# Fitting a helical minibinder to a Vibrio porin

A sheet of aromatic and aliphatic side chains, interspersed with charges and bordered by loops, poses a mixed chemical problem: a binder has to cover greasy surface while accommodating polar groups that would otherwise face water. Here that surface belongs to a porin family protein from Vibrio, and the binder is a 67-residue minibinder with two helices.

Target sequence, possibly one domain of the protein: MEAPSPIDAAYKSVALWVGSGTTNQDWLEGSNASFFEVEGLHRYSSNVLVSINYSAQFFHPESYTIRLDRALISAGYRYALHEQLDIYAFYGLGGFREEERQNKTDTKLNSEKGMLTGGKVGFYYFATDKLSVQVEGEFTRTDWVDEDNAKLSVAYQWGKRFGSSAFYKYRDAGKNYINEAGISLKWVY

Starting binder: QNKKEELKALLFFLSLLLIFMKPSLIYMGKEIKKNGSDEEDKKEYKIMVKIYKKFKKFLKKYKKKLQ

In silico complex, binder last:
């Protein structure tokens, strides 16, 4: 089997991201958060990128649960600053849905949905053929809540097709801050 | 807390991952048989098939519990 390039491992893949963390909210005590995401990445040419992202975020205040779904389709571009260093950017469109449910009764308390726009700017440092470091900023905009976040991840390509990463993400949604950490599993195609 | 919704979300995201993995694993298996491979390729294939099967069993088990 032919081994993928480090660039293919970064930009031609499907990944599952799973994370957890805590929130800081003005009106509520901090609560636990959970995060799941499937990310499809494709490199159309040397530098042109496309992504599809779908995520679910859960927040667990004491008496109710908040679920936020987000979907985004993006076009992007990578540029090699150095043979081991890429800068990239994405911009895309999609939608979101937010739902609040009371824990005891499992009844819907509130719901929001709408359009979502977003973008990413980031760097990949390809430390070795198998080890990479990613720093990324992401911004999303909705009629409901805007969010800016920063991610640091370290990825290791265990095989020709499979890798994993550990990540930390800080999310700023105005008065609410979320600190997340987790892992990913990646399939390079 | 309502852990049922989180489990539903995990199962959904895992099922999406498996949908993408299966064609790729079938392709890897065919390439290994057709073109030969080193021990690292065979080891990787065996591990990933095992993981795929475990995830599929997990999906079946917990879909029944949620319905």
């Amino acid at each position: 089997m032919e081994a993928p390039s480090p660039i293919d491992a970064a930009y031609k893949s499907v990944a599952l991201w799973v994370g957890s963390g805590t929130t800081n909210q003005d009106w509520l005590e901090g609560s636990n958060a959970s995060f799941f995401e499937v990310e499809g990445l494709h490199r159309y040419s040397s530098n042109v990128l496309v992504s599809i992202n779908y995520s679910a975020q859960f927040f667990h205040p004491e008496s109710y649960t908040i679920r936020l779904d987000r979907a985004l389709i993006s076009a992007g571009y990578r540029y090699a600053l150095h043979e081991q260093l890429d800068i990239y950017a994405f911009y895309g469109l999609g939608g979101f849905r937010e739902e609040e449910r009371q824990n005891k009764t499992d009844t819907k308390l509130n719901s929001e949905k709408g359009m979502l726009t977003g973008g990413k700017v980031g760097f990949y440092y390809f430390a070795t053929d198998k080890l990479s470091v990613q720093v990324e900023g992401e911004f999303t905009r909705t009629d409901w809540v805007d969010e800016d976040n920063a991610k640091l991840s370290v990825a290791y390509q265990w095989g020709k097709r499979f890798g994993s990463s550990a990540f930390y993400k800080y999310r700023d949604a105005g008065k609410n801050y979320i600190n997340e950490a987790g892992i990913s599993l990646k399939w390079v195609y | 807390q309502n852990k049922k919704e989180e489990l539903k979300a995990l199962l959904f995201f895992l099922s999406l991952l498996l949908i993408f993995m299966k064609p790729s694993l079938i392709y890897m298996g065919k390439e290994i048989k057709k073109n030969g491979s080193d021990e690292e390729d065979k080891k990787e294939y065996k591990i990933m098939v095992k993981i795929y099967k475990k995830f599929k069993k997990f999906l079946k088990k917990y879909k029944k519990k949620l319905q």

All structures and effects on binding are computed predictions, plausible but unmeasured. Each candidate carries one mutation of the reference, meaning the best binder so far, which is initially the starting design.

## The sheet and the basic loop

Q: Binder F12 rests against target Y54. Can F12T be regarded as beneficial for engaging the target?

A: No, it is predicted to be inconsequential. Threonine makes no lasting contact, which suggests that the aromatic pairing contributes little. The reference keeps F12.

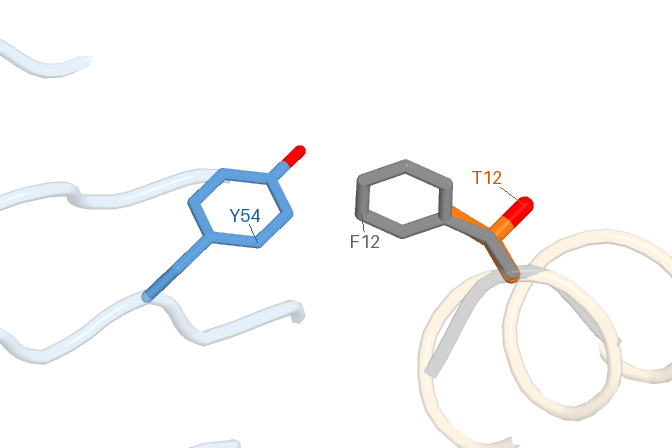
F12T beside target Y54, with the old side chain in gray, the new one in orange and the target in blue. Only one of the repeated predictions is pictured each time, with dashes for its possible hydrogen bonds; a bond that most other predictions lack is treated as absent in the text.

Q: Binder E44 lies against target G159, K160 and F162 and hydrogen-bonds to the backbone of K160, R161 and F162. Is E44R an upgrade?

A: No, it is a predicted downgrade, and E44 stays. The candidate cannot be placed reliably on the target. Arginine probably cannot replace a carboxylate as a hydrogen-bond acceptor, and it brings positive charge to an already basic loop.

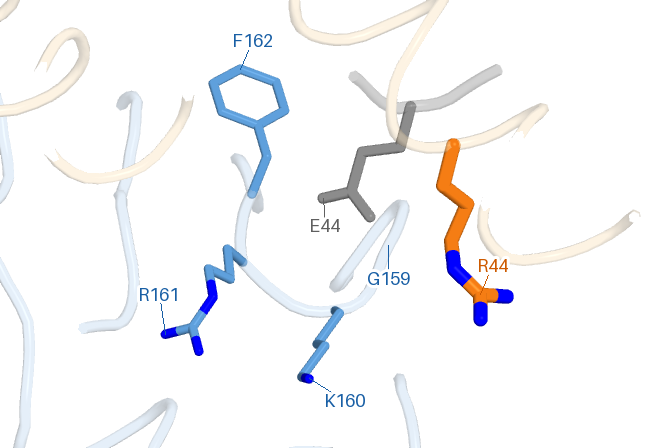
E44R with target G159, K160, R161 and F162.

Q: Binder F20 touches target V14. How does F20Y change affinity?

A: Predicted affinity is about unchanged, so F20 remains. Tyrosine meets the same valine, and its added hydroxyl appears to be tolerated without being useful.

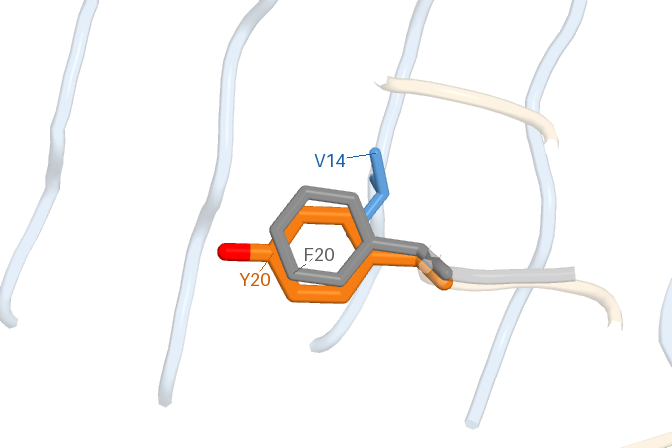
F20Y next to target V14.

Q: Binder L16 sits against target V38. How does the L16N candidate compare with the reference?

A: It is expected to underperform and is set aside. No dependable bound arrangement emerges. A likely reason is that a polar amide gives up water next to valine and gets no hydrogen bond in return.

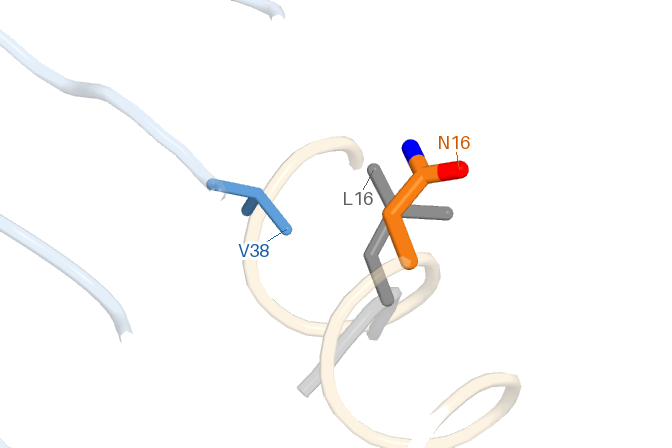
L16N with target V38.

Q: Binder L10 leans on target F36. Would L10F strengthen the grip?

A: Yes, it strengthens modelled binding, and the candidate becomes the reference. Phenylalanine keeps target F36 and also reaches V18. Broader hydrophobic coverage seems to outweigh the loss of a salt bridge between binder E5 and target R67.

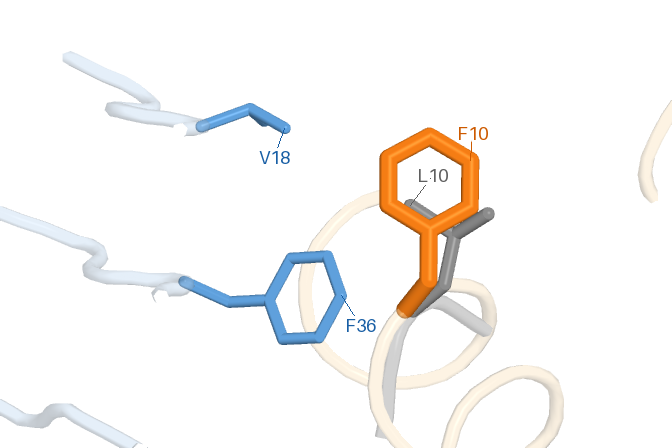
L10F with target V18 and F36.

## The two ends of the interface

Q: Binder M48, on the second helix, contacts target F162. In which direction does M48N push binding?

A: Upward, by prediction, so M48N joins L10F in the reference. Asparagine settles against target W187, while binder L14 gains target L16 and binder L17 gains target V14. The shorter side chain may let the first helix seat better, so the benefit could arise away from the mutation.

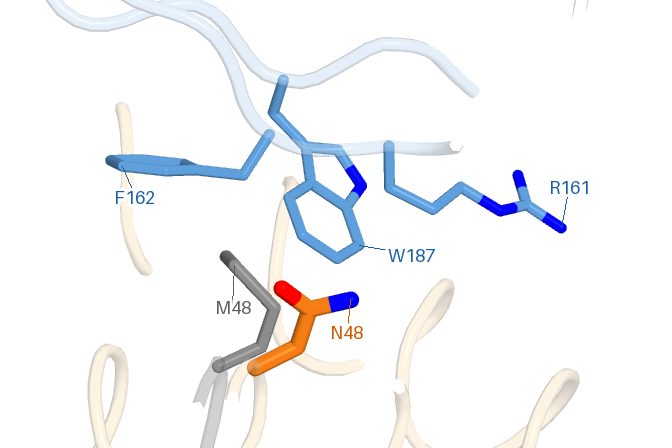
M48N among target R161, F162 and W187.

Q: Binder E6 hydrogen-bonds to target S34 and H60 and lies against F58 and H60. Can E6P be regarded as beneficial?

A: No, it is predicted to be severely detrimental, and E6 stays. The binder's placement becomes uncertain. Proline removes the carboxylate and tends to disturb helices, and either effect could contribute.

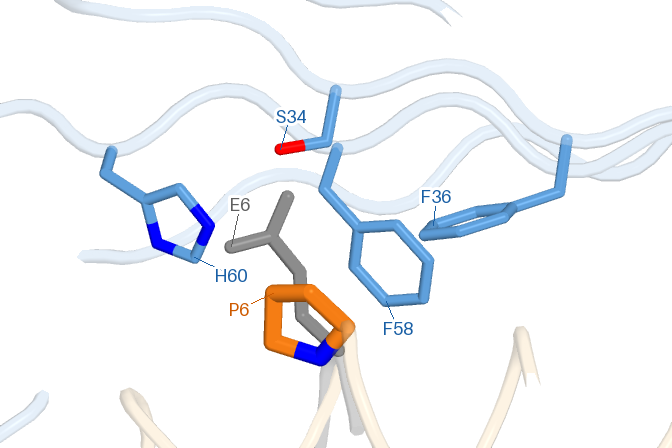
E6P with target S34, F36, F58 and H60.

Q: Binder E44 now touches target G159 and K160, with a hydrogen bond to the K160 backbone. Is E44L an upgrade?

A: No, it is a steep computed downgrade and is dropped. There is no trustworthy complex to inspect. Leucine adds no positive charge, so the simplest explanation covering both it and arginine is loss of the carboxylate.

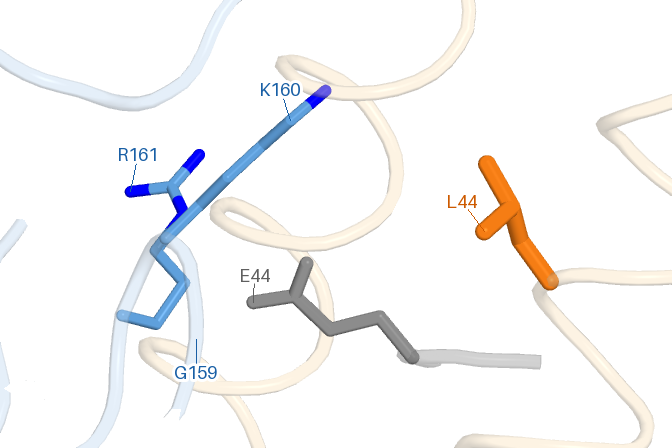
E44L laid onto the earlier design's pose, near target G159, K160 and R161.

Q: Binder S24 touches and hydrogen-bonds to target W187. How does S24D change affinity?

A: It raises predicted affinity and is carried into the reference. Aspartate preserves both interactions with target W187 and adds a salt bridge to R161. The gain probably comes from pairing with a nearby charge while still accepting a hydrogen bond.

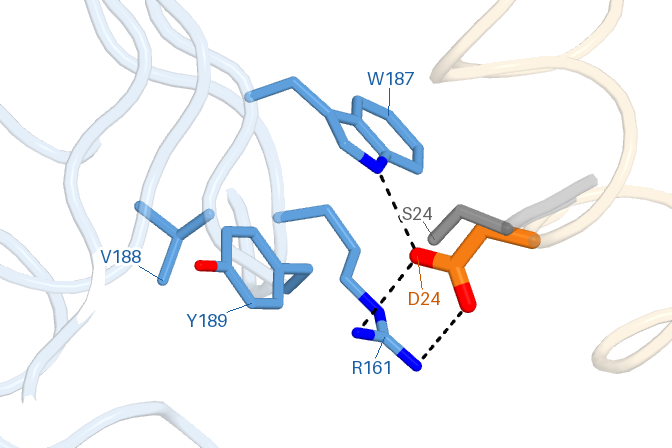
S24D with target R161, W187, V188 and Y189.

Q: Binder E6 still hydrogen-bonds to target S34 and H60 and rests on F58 and H60. How does E6H measure up against the reference?

A: It is predicted to underperform by a wide margin, so E6 is retained. Histidine makes the same contacts, although binder L17 loses target L16. The contacts hardly explain so large a drop; the missing negative charge, shared with proline, may matter.

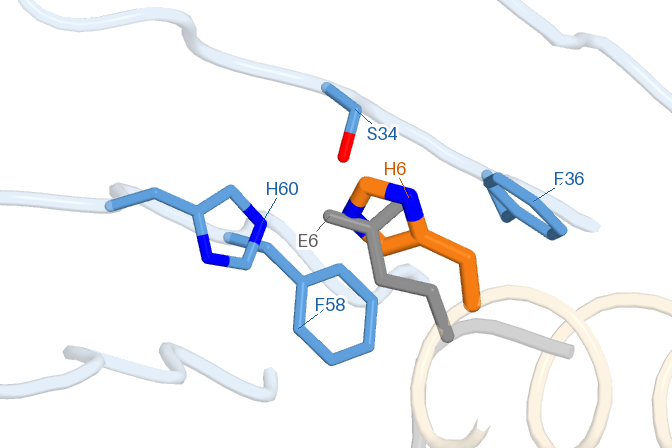
E6H with target S34, F36, F58 and H60.

Q: Binder E44 contacts target M1, G159 and K160 and keeps its hydrogen bond to the K160 backbone. Would E44M strengthen the grip?

A: No, it greatly weakens the modelled grip and is discarded. Methionine only grazes target W158 and G159, and the hydrogen bond is gone. A long, flexible side chain apparently cannot stand in for the acid.

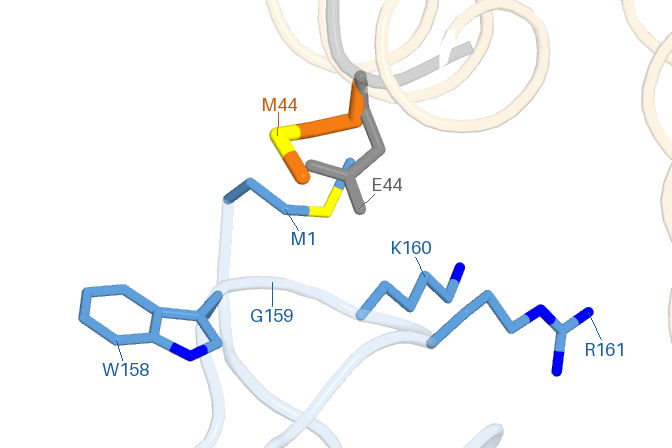
E44M near target M1, W158, G159, K160 and R161.

## The central strands and their flanks

Q: Binder F13 covers target F36, E37, V38, Y54, S55 and A56. In which direction does F13R push binding?

A: Upward in the prediction, and F13R enters the reference. Arginine covers the same residues, hydrogen-bonds to the backbone of target F36, Y54 and S55, and forms a salt bridge with D69. Its aliphatic stem plausibly replaces the ring while its tip satisfies polar groups. Target R67 is a nearby like charge, perhaps offset by its restored salt bridge with binder E5.

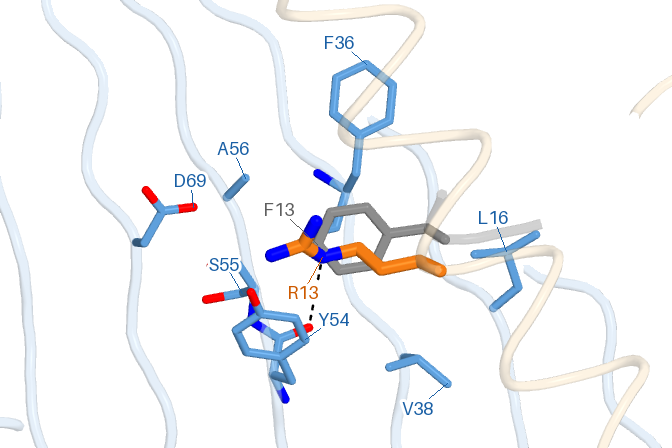
F13R with target L16, F36, V38, Y54, S55, A56 and D69.

Q: Binder L16 still meets target V38. Can L16I be regarded as beneficial?

A: No, it is computed to be inconsequential, and leucine stays. Isoleucine touches the same valine. Taken with asparagine, this suggests that hydrophobic character matters here more than branching.

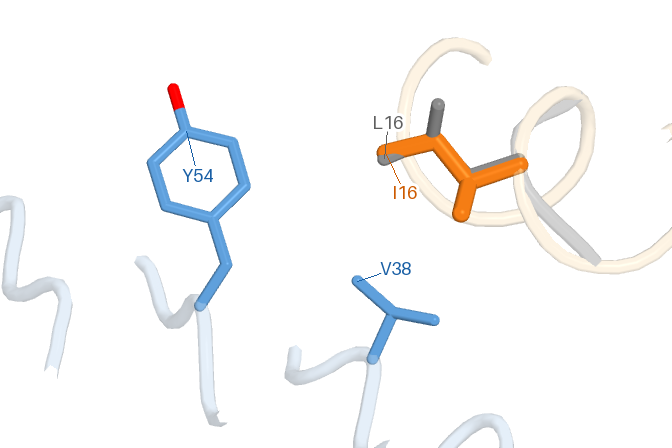
L16I beside target V38 and Y54.

Q: Binder F55 rests on target L185. Is F55L an upgrade?

A: No, it is more of a predicted sidegrade, so F55 remains. Leucine only brushes target L185, and binder N2 gains a hydrogen bond to target N103. Close packing at this position seems dispensable.

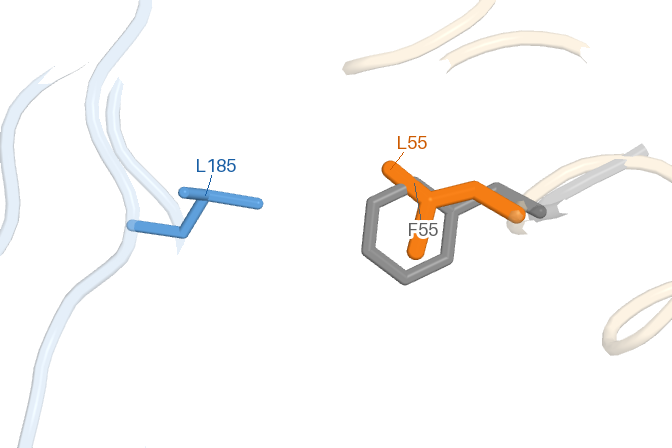
F55L next to target L185.

Q: Binder D24 forms a salt bridge with target R161, and touches and hydrogen-bonds to W187. How does D24S change affinity?

A: It sharply lowers predicted affinity, and D24 stays. No reliable binding arrangement is found, which supports a role for the salt bridge. Serine allowed a bound complex before F13R was added, so its cost may depend on the surrounding sequence.

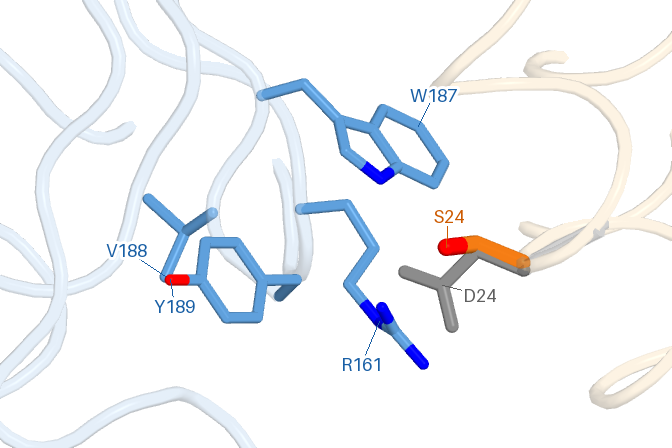
D24S laid onto the earlier design's pose, with target R161, W187, V188 and Y189.

Q: Binder F12 continues to lean on target Y54. How does the F12I candidate compare with the reference?

A: It is expected to roughly match the reference and is not adopted. Isoleucine scarcely reaches target Y54. As with threonine, giving up the ring appears to cost little.

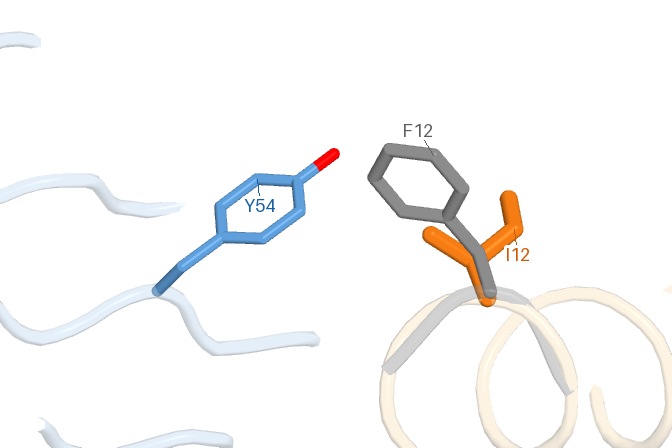
F12I beside target Y54.

## The binder's amino terminus

Q: Binder Q1 lies in a loop with no persistent target contact. Would Q1D strengthen the grip?

A: No, modelled binding stays roughly where it is, and Q1 is kept. Aspartate finds no partner either, presumably because it is too far from the target.

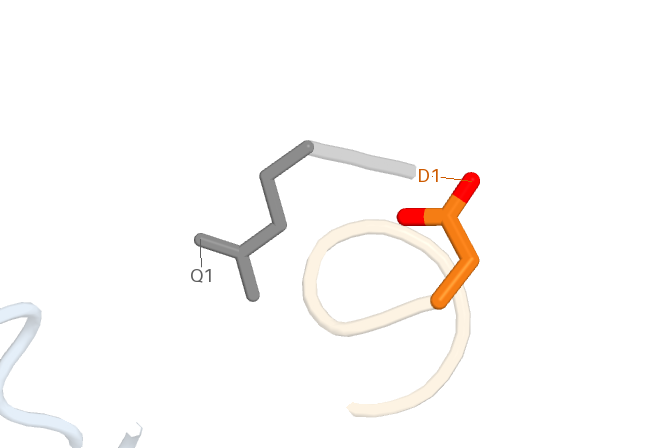
Q1D, with the old binder laid onto the new pose and no target residue close enough to draw.

Q: Binder K3, in the same loop, has no stable partner on the target. In which direction does K3E push binding?

A: Nowhere; predicted binding stays put, and so does the reference. Glutamate also makes no lasting contact, which may be why reversing the charge matters so little. Binder N2 gains a hydrogen bond to target N103 without evident benefit.

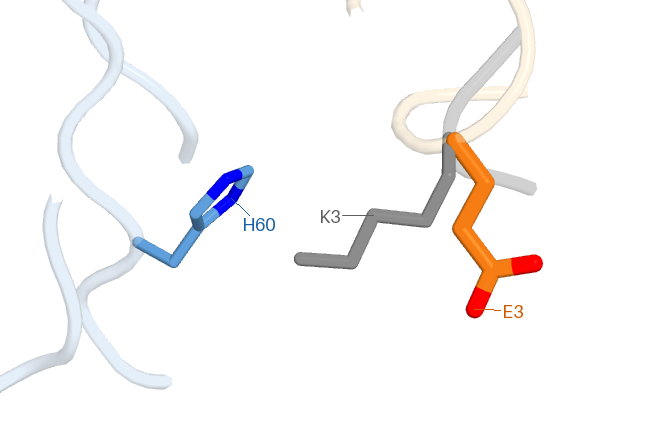
K3E with target H60.

## The whole interface

The best design combines L10F, F13R, S24D and M48N. It is predicted to bind far better than the starting design, and its interface is modelled with confidence.

Final binder: QNKKEELKAFLFRLSLLLIFMKPDLIYMGKEIKKNGSDEEDKKEYKINVKIYKKFKKFLKKYKKKLQ

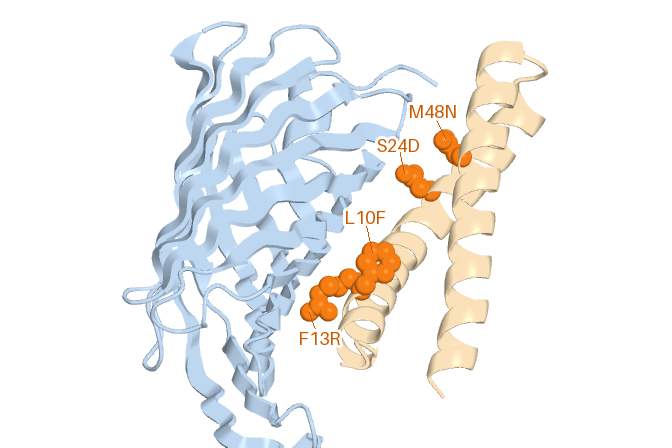
The final complex, with the target in pale blue, the binder in pale orange and side chains that differ from the start as orange spheres.

The predictions favor a hydrophobic face held in place by specific charges. On the binder's first helix, they favor phenylalanine at position 10, over target V18 and F36, and leucine or isoleucine at 16, against target V38. At 13 they prefer arginine, which lies across the strands and reaches target D69. On the second helix, asparagine at 48 is preferred to methionine beside target F162 and W187.

Acidic binder residues appear to secure the ends: E6 at target S34 and H60, D24 at target R161 and W187, and E44 at the backbone of target K160. The mutations to avoid, by prediction, are those that remove these carboxylates or put a polar amide at position 16. Binder positions 1, 3, 12, 20 and 55 tolerate the substitutions tried, with little computed effect on binding.